# Substitutions in a nanobody designed against a GyrI-like protein

The target is a GyrI-like small molecule binding domain-containing protein from the Terrabacteria group.

Target sequence: MEFLTIEEGLCVQCMHIGPFDDEPGTIARMDQYLLENGYENDFSKERFHHEIYLSDARRVAPEKWRTVIRHPIK

Starting nanobody, numbered sequentially rather than by an antibody scheme: DVQLVESGGGLVQPGGSLRLSCAASGFTFSSYIMGWFRQAPGKEREFIGAINGSGSSKWYAYSEKGRFTISRDNSKNTLYLQMNSLRPEDTAVYYCAAEYGEEPKTDEFSYWGQGTLVTVSS

In silico complex, binder last:
Amino acid sequence: MEFLTIEEGLCVQCMHIGPFDDEPGTIARMDQYLLENGYENDFSKERFHHEIYLSDARRVAPEKWRTVIRHPIK
Amino acid sequence: DVQLVESGGGLVQPGGSLRLSCAASGFTFSSYIMGWFRQAPGKEREFIGAINGSGSSKWYAYSEKGRFTISRDNSKNTLYLQMNSLRPEDTAVYYCAAEYGEEPKTDEFSYWGQGTLVTVSS
């Protein structure tokens, strides 16, 4: 878990390992981290859920896929 | 001579699935962010999500996360939207759009398709 400021403004991001259907668990951990550190999600018309795919799905089994999930925060 | 042509729309029952396609021509497809938007009757056009040129990044309006999946096939110059668990509220004209850049800005999409109608009704 890390804080990152880029063109998207202030964000939180986390590596998700595994199938995409398991992302709700990773997102719940991200949300808990925000709560504990005094931040909130900041989704809006121009601030989105962002996924960055690091694994080649043609070559990697779903259980080993690596995906960065990035959410805007305030 | 830029063209974006959506297809795959139709009538589907609640809980059903549809896959929309957008065929692109007249520009270097792999260099553009591609996006999906929709407009329900009487409502403003709504951003669904976008995918960068390589497909390495996808952005979704958070309300749509989990039900809709964007993908692209650069060898076929085609953008896709997989829609699952459809609800009557998803009834709208769905548009594909293109933007040159590194991240989507919903007011900077410059090329647009004519739309394909999706109706979700029992």

All structures and effects on binding described here come from a prediction model, and none is measured in a laboratory.

1. In the binder, Gly55 grazes target Tyr53, Ser57 hydrogen-bonds to and rests against target His50, and Glu103 lies near the acidic target residues Glu7 and Glu8. How does p.Gly55Asn + p.Ser57Gly + p.Glu103Leu fare? It ranks lower than the starting design, which remains the baseline. Asn55 adds little, Leu103 lies against Glu8, Gly57 loses the hold on His50, and binder Thr106 leaves target Phe48. Removing the side chain at 57 is a plausible cause, though this step does not isolate it.

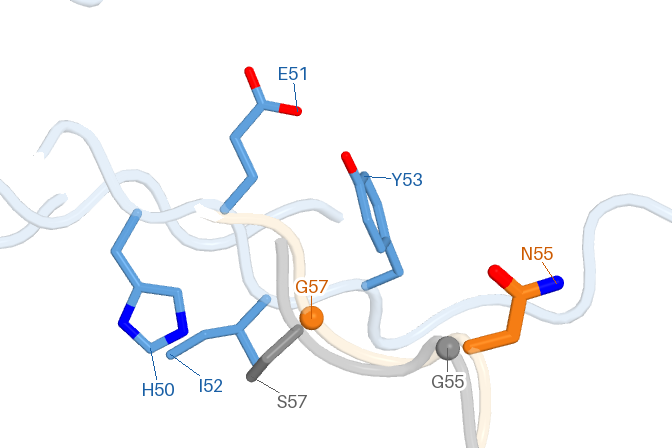
Binder substitutions p.Ser57Gly + p.Gly55Asn, with old side chains in gray, new ones in orange, and target His50, Glu51, Ile52 and Tyr53 in blue. Dashes in these pictures mark polar contacts in a single prediction; the discussion ignores those that don't recur across predictions.

2. Binder Ile33, in CDR1, has no lasting target contact, while Ser57, in CDR2, bonds to target His50. What does p.Ile33Leu + p.Ser57Asn do? The design is more likely to bind, by the model, and becomes the baseline. Leu33 stays off the interface, whereas Asn57 keeps the hydrogen bond and reaches target Ile52. Binder Glu103 also trades its closeness to target Glu7 for contact with Ile6. The longer polar side chain at 57 probably suits this target strand, although Leu33 may contribute indirectly.

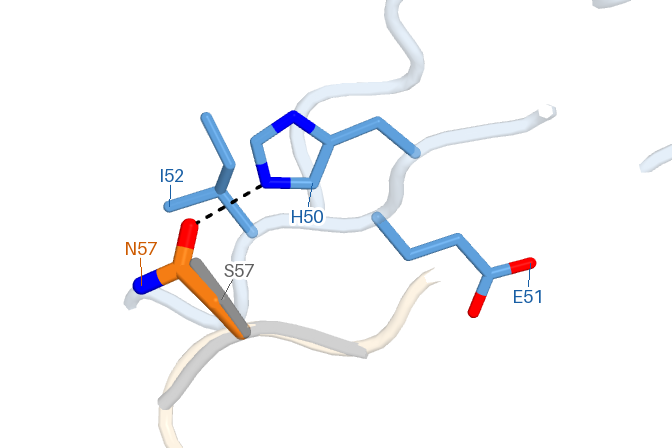
Binder p.Ser57Asn beside target His50, Glu51 and Ile52.

3. What follows from p.Gly55Arg + p.Glu103Asn + p.Ser110Ala, given that binder Gly55 skims target Tyr53, Glu103 sits against target Ile6 near Glu8, and Ser110 makes no regular contact? The variant ranks higher, and all three substitutions are carried forward. Arg55 and Ala110 gain no contacts, but Asn103 hydrogen-bonds to target Glu7. Replacing a negative charge with a neutral amide beside an acidic patch may explain the gain, though the three effects cannot be separated.

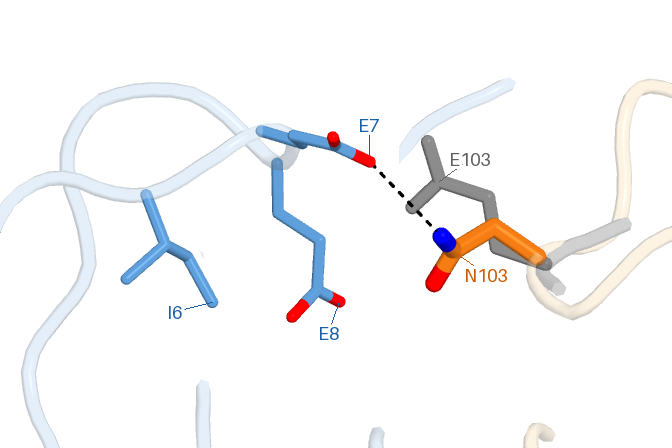
Binder p.Glu103Asn with target Ile6, Glu7 and Glu8.

4. Binder Asn57 engages target His50 and Ile52, and Asp107, in CDR3, brushes target Glu46. Where does p.Asn57Ser + p.Asp107Gly rank? Far lower than the baseline. Ser57 holds His50 but gives up the packing against Ile52, and Gly107 forms a backbone hydrogen bond with target Leu4. Meanwhile binder Pro104 leaves target Phe48, and binder Thr106 loses its bonds to Glu46. A flexible glycine may let CDR3 rearrange, compounding the loss at 57.

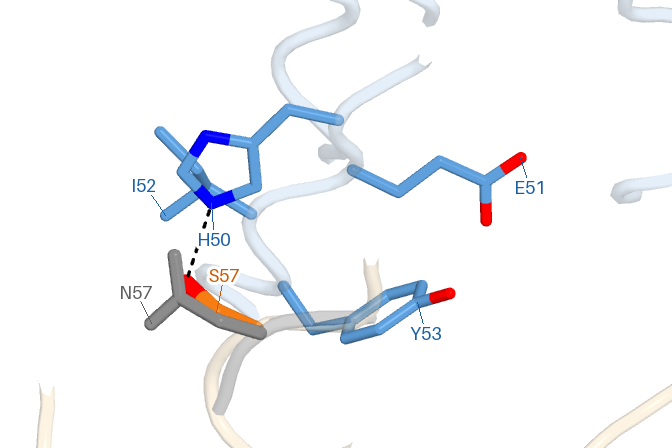
Binder p.Asn57Ser with target His50, Glu51, Ile52 and Tyr53.

5. Does p.Glu108Phe matter, when this CDR3 residue has no persistent contact with the target? By the model, it makes the binder less likely to bind. Phe108 finds no partner either, and binder Asp107 now approaches target Glu46. Repulsion between these two acids could be the indirect cost.

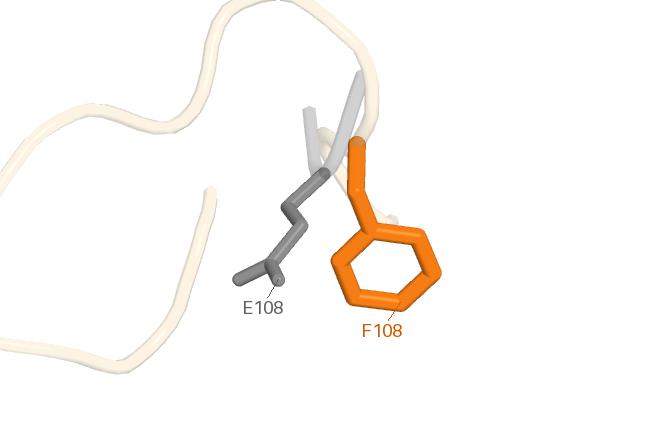
Binder p.Glu108Phe, with no target residue near enough to draw.

6. Binder Arg55 only skims target Tyr53, while Thr106 nestles against target Glu46 and hydrogen-bonds to it, partly through the backbone. What is the effect of p.Arg55Trp + p.Thr106Tyr? The pair ranks far lower. Trp55 remains marginal, and Tyr106 loses the Glu46 contacts and merely grazes target Lys45. The aromatic ring may be too large to sit against this target loop, though Trp55 could share the blame.

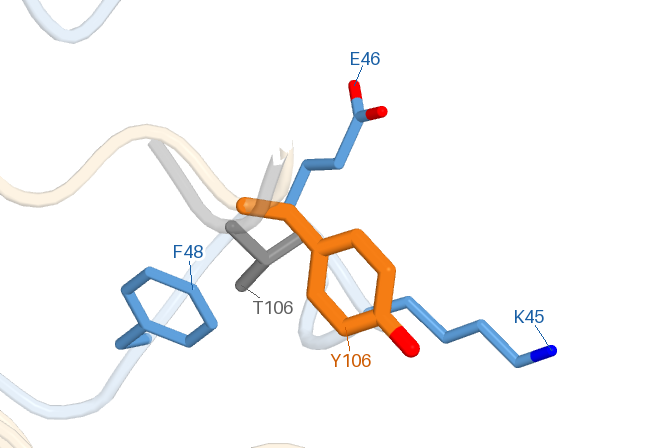
Binder p.Thr106Tyr near target Lys45, Glu46 and Phe48.

7. With binder Thr106 again starting from its bonds to target Glu46, what does p.Thr106Val do? The ranking is about unchanged, and the baseline keeps threonine. Val106 lacks the hydrogen bonds but fits against both Glu46 and target Phe48. Valine has nearly the shape of threonine, so added nonpolar contact seems to make up for the lost polar ones.

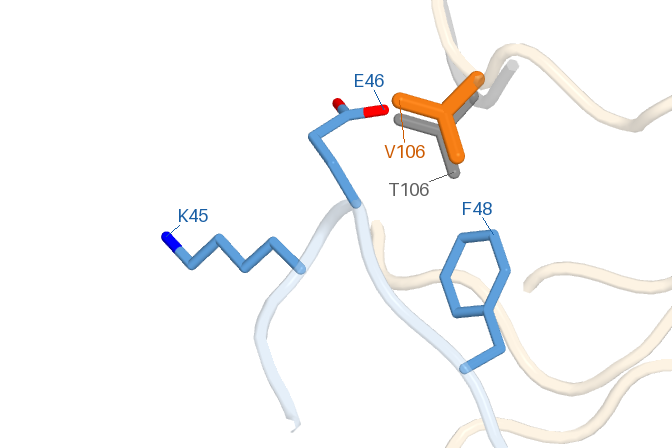
Binder p.Thr106Val near target Lys45, Glu46 and Phe48.

8. Binder Lys58 pairs its backbone with target Glu51 and lies against Tyr53, while binder Thr106 holds target Glu46. How does p.Lys58Met + p.Thr106Asn compare? It is far less likely to bind, by the model. Met58 keeps the backbone bond but loses Tyr53, and Asn106 disengages. The nanobody shifts, bringing its Phe37 and Phe47 onto target Leu4 and its Arg55 near the similarly charged target Arg58. Binder Trp59 loses its bond to target His50, and binder Pro104 leaves target Phe48. Loosening two anchors together probably unsettles the whole arrangement.

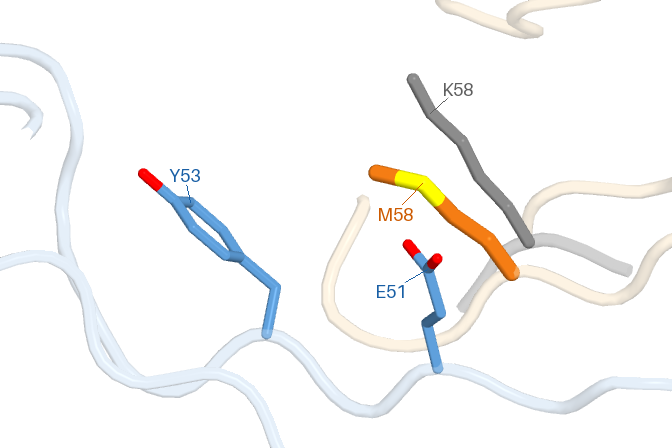
Binder p.Lys58Met beside target Glu51 and Tyr53.

9. Binder Ser56 meets target Tyr53 through a hydrogen bond between their backbones. What happens with p.Ser56Arg? This step ranks lower. Arg56 makes the same bond, so the contacts do not explain the drop.

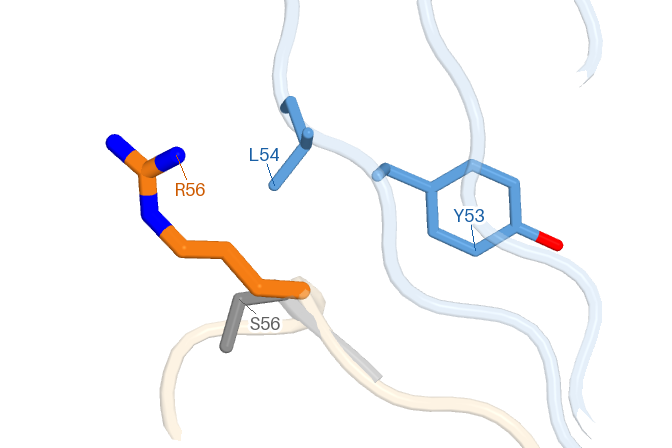
Binder p.Ser56Arg beside target Tyr53 and Leu54.

10. What about p.Ser56Tyr + p.Lys58Asn + p.Lys105Leu, where binder Ser56 and Lys58 pair with the backbone of target Tyr53 and Glu51, and binder Lys105 brushes target Glu46? The model rates the combination far less likely to bind. Both backbone bonds survive, Leu105 stays peripheral, and Asn58 even adds a hydrogen bond to Tyr53. The contacts offer no clear cause, and an extra hydrogen bond evidently does not guarantee a higher rank.

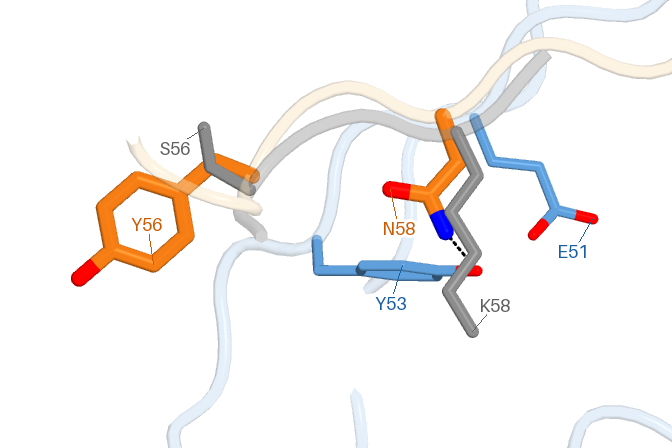
Binder p.Lys58Asn + p.Ser56Tyr with target Glu51 and Tyr53.

11. Binder Asn57 bonds to target His50 and touches Ile52. How does p.Asn57Ser fare by itself? It ranks lower. Ser57 still bonds to His50 but leans on that residue instead of Ile52, and binder Thr106 loses its backbone bond to target Glu46. This step isolates the advantage of asparagine, which likely comes from reaching Ile52 while keeping the hydrogen bond.

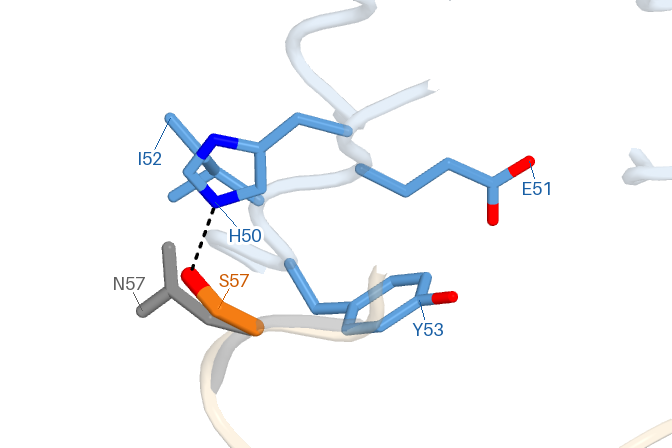
Binder p.Asn57Ser alongside target His50, Glu51, Ile52 and Tyr53.

12. Binder Lys58 shares a backbone bond with target Glu51 and rests against Tyr53. What does p.Lys58Ile change? Binding becomes less likely, by the model. Ile58 retains both contacts, but framework Tyr62 of the binder comes off target His49. A short, branched side chain may sit less comfortably here than lysine's long, flexible one.

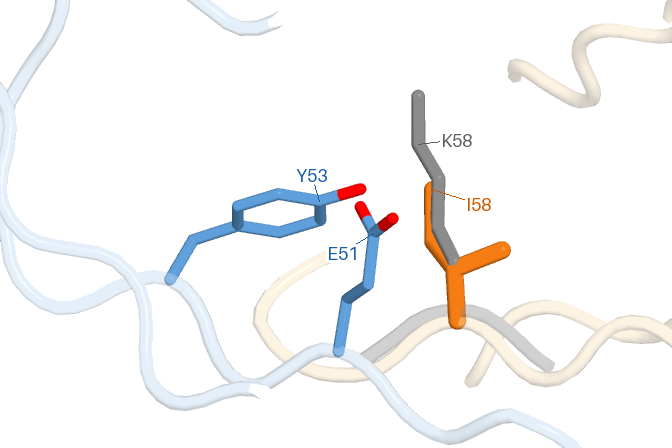
Binder p.Lys58Ile beside target Glu51 and Tyr53.

13. Binder Arg55 grazes target Tyr53, Asn57 engages target His50 and Ile52, and Asn103 bonds to target Glu7. Where does p.Arg55Gly + p.Asn57Ser + p.Asn103Glu place the design? Restoring these starting residues ranks far lower. Gly55 stays marginal, Ser57 loses the Ile52 packing, and Glu103 lies against Glu7 near target Glu8. A salt bridge from binder Glu44 to target Lys45 also disappears. The drop exceeds that from Ser57 alone, suggesting a further cost from more negative charge facing an acidic surface.

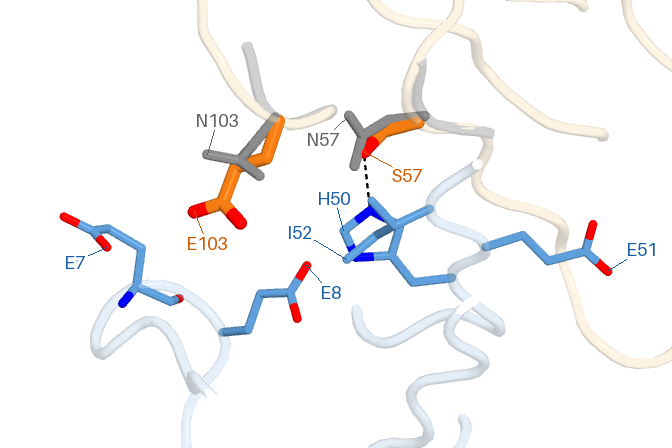
Binder p.Asn57Ser + p.Asn103Glu with target Glu7, Glu8, His50, Glu51 and Ile52.

14. Binder Glu99, near the beginning of CDR3, has no sustained contact with the target. What comes of p.Glu99Gln? The design ranks higher and becomes the baseline. Gln99 also stays clear of the target, so direct contacts do not account for the gain. Removing a negative charge might ease longer-range repulsion or alter how the loop settles.

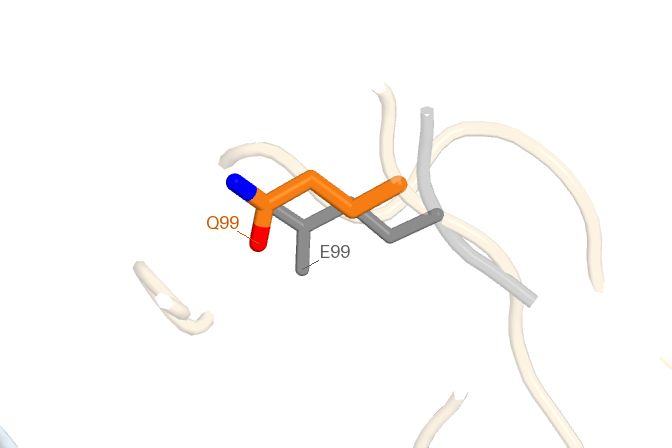
Binder p.Glu99Gln, with no target residue close enough to show.

15. Binder Trp59 and Pro104 both lie against target Phe48, Trp59 also engages target His50, and binder Thr106 holds target Glu46. How does p.Trp59His + p.Pro104Trp + p.Thr106Lys fare? It is far less likely to bind, by the model, which can no longer place the nanobody reliably. No new contacts can be assigned. Reshaping so much of the surface around Phe48 probably spoils the fit, but no single substitution can be blamed.

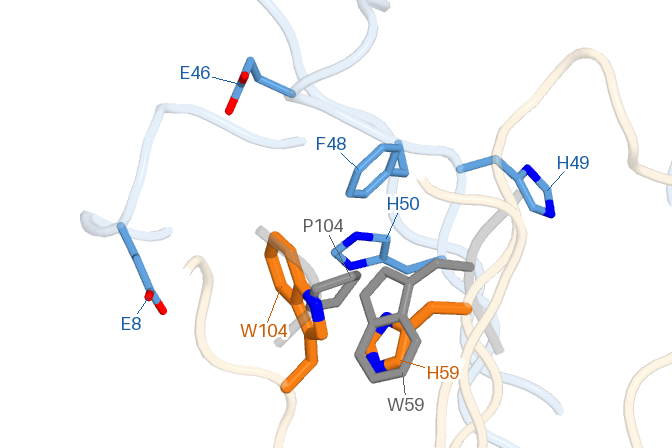
Binder p.Trp59His + p.Pro104Trp with target Glu8, Glu46, Phe48, His49 and His50.

16. What does p.Pro104Ala do at the point where CDR3 rests a proline against target Phe48? The variant ranks lower. Ala104 hardly reaches the aromatic ring, and binder Thr106 moves against Phe48 while losing its backbone bond to target Glu46. Proline likely supplies both a nonpolar surface and stiffness in the loop.

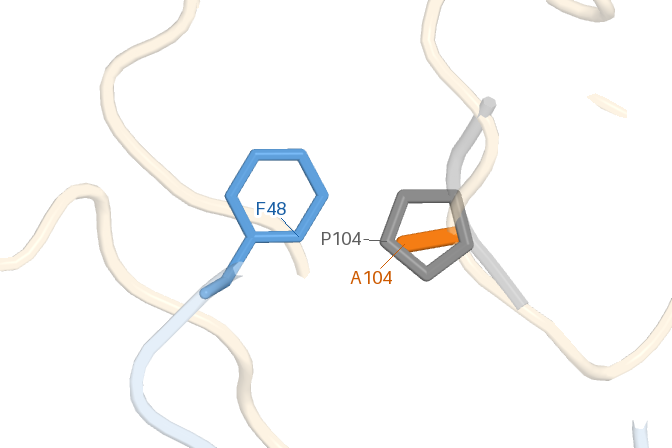
Binder p.Pro104Ala next to target Phe48.

17. Binder Asn57 contacts target His50 and Ile52, Lys58 contacts target Glu51 and Tyr53, and Thr106 bonds to target Glu46. What results from p.Asn57Ser + p.Lys58Arg + p.Thr106Phe? The model ranks it far lower. Arg58 preserves lysine's contacts, but Ser57 gives up Ile52 and Phe106 only brushes Glu46. A poorly fitting ring at 106 plausibly adds to the cost already seen for serine.

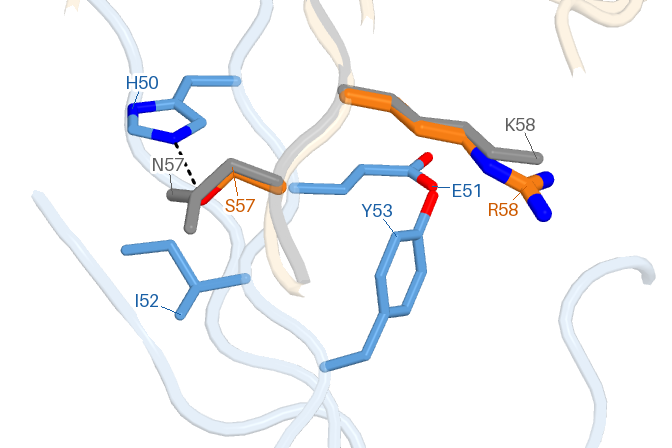
Binder p.Asn57Ser + p.Lys58Arg with target His50, Glu51, Ile52 and Tyr53.

18. Binder Ser56 pairs with the backbone of target Tyr53, and binder Asn57 bonds to target His50 while touching Ile52. How does p.Ser56Val + p.Asn57Phe compare? By the model, binding is far less likely. Val56 keeps the backbone bond and Phe57 spreads across target Ile6, His50 and Ile52, but neither Phe57 nor binder Trp59 hydrogen-bonds to His50. Extra nonpolar contact apparently cannot replace those bonds, although Val56 may also hurt.

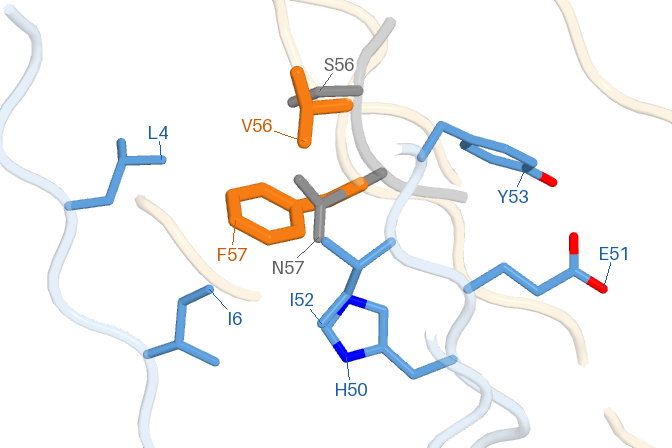
Binder p.Asn57Phe + p.Ser56Val with target Leu4, Ile6 and His50 through Tyr53.

19. In CDR3, Gly101 has no regular target contact, Asn103 now only skims target Ile6 and Glu8, and Lys105 brushes target Glu46. What does p.Gly101Ser + p.Asn103Glu + p.Lys105Arg yield? It ranks lower than the baseline. Ser101 stays clear, Glu103 grazes Ile6, Arg105 settles against Ile6, and binder Thr106 picks up target Phe48. These contacts show no obvious defect, though returning an acid to 103 may be unfavorable.

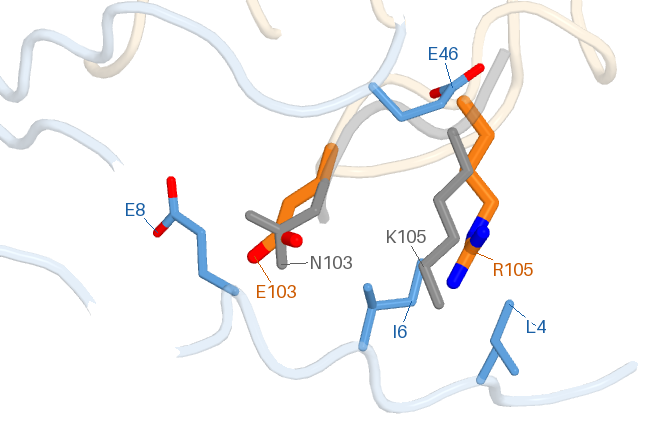
Binder p.Asn103Glu + p.Lys105Arg with target Leu4, Ile6, Glu8 and Glu46.

The best design overall is the baseline from step 14, carrying p.Ile33Leu + p.Gly55Arg + p.Ser57Asn + p.Glu99Gln + p.Glu103Asn + p.Ser110Ala. It ranks far higher than the start, and the model is confident in its interface.

Final sequence: DVQLVESGGGLVQPGGSLRLSCAASGFTFSSYLMGWFRQAPGKEREFIGAINGSRSNKWYAYSEKGRFTISRDNSKNTLYLQMNSLRPEDTAVYYCAAQYGENPKTDEFAYWGQGTLVTVSS

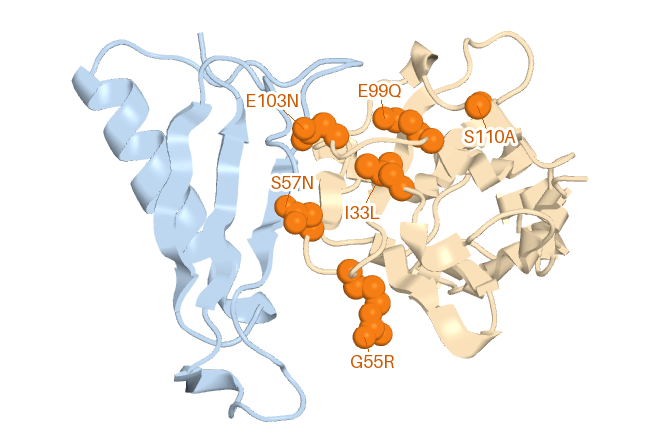
The whole final complex, with the target in pale blue, the binder in pale orange and side chains that differ from the start as orange spheres.

The predictions favor a binder that runs alongside the target strand from His49 to Tyr53, with binder Ser56, Lys58 and Tyr60 making backbone bonds to target Tyr53, Glu51 and His49. Side chains still matter here: serine is preferred to arginine at 56, and every design that replaces Lys58 ranks lower. At binder position 57, the favored side chain is asparagine, polar enough to bond to target His50 and long enough to reach Ile52.

Around target Phe48, the predictions favor keeping the rings of binder Phe47, Trp59 and Pro104, with a compact, branched threonine or valine at 106 against target Glu46. The binder's framework adds contacts that no step substitutes: Tyr62 against target Phe43 and His49, and salt bridges from Glu44 to target Lys45 and from Lys65 to target Glu23.

In CDR3, the model prefers a neutral amide to glutamate at 99 and probably at 103, though swapping the acid at 108 for phenylalanine is unfavorable. Judging from combined substitutions, the other things to avoid are bulky residues at 106, side chains at 57 that cannot hydrogen-bond, and changes that pull CDR3 away from target Phe48.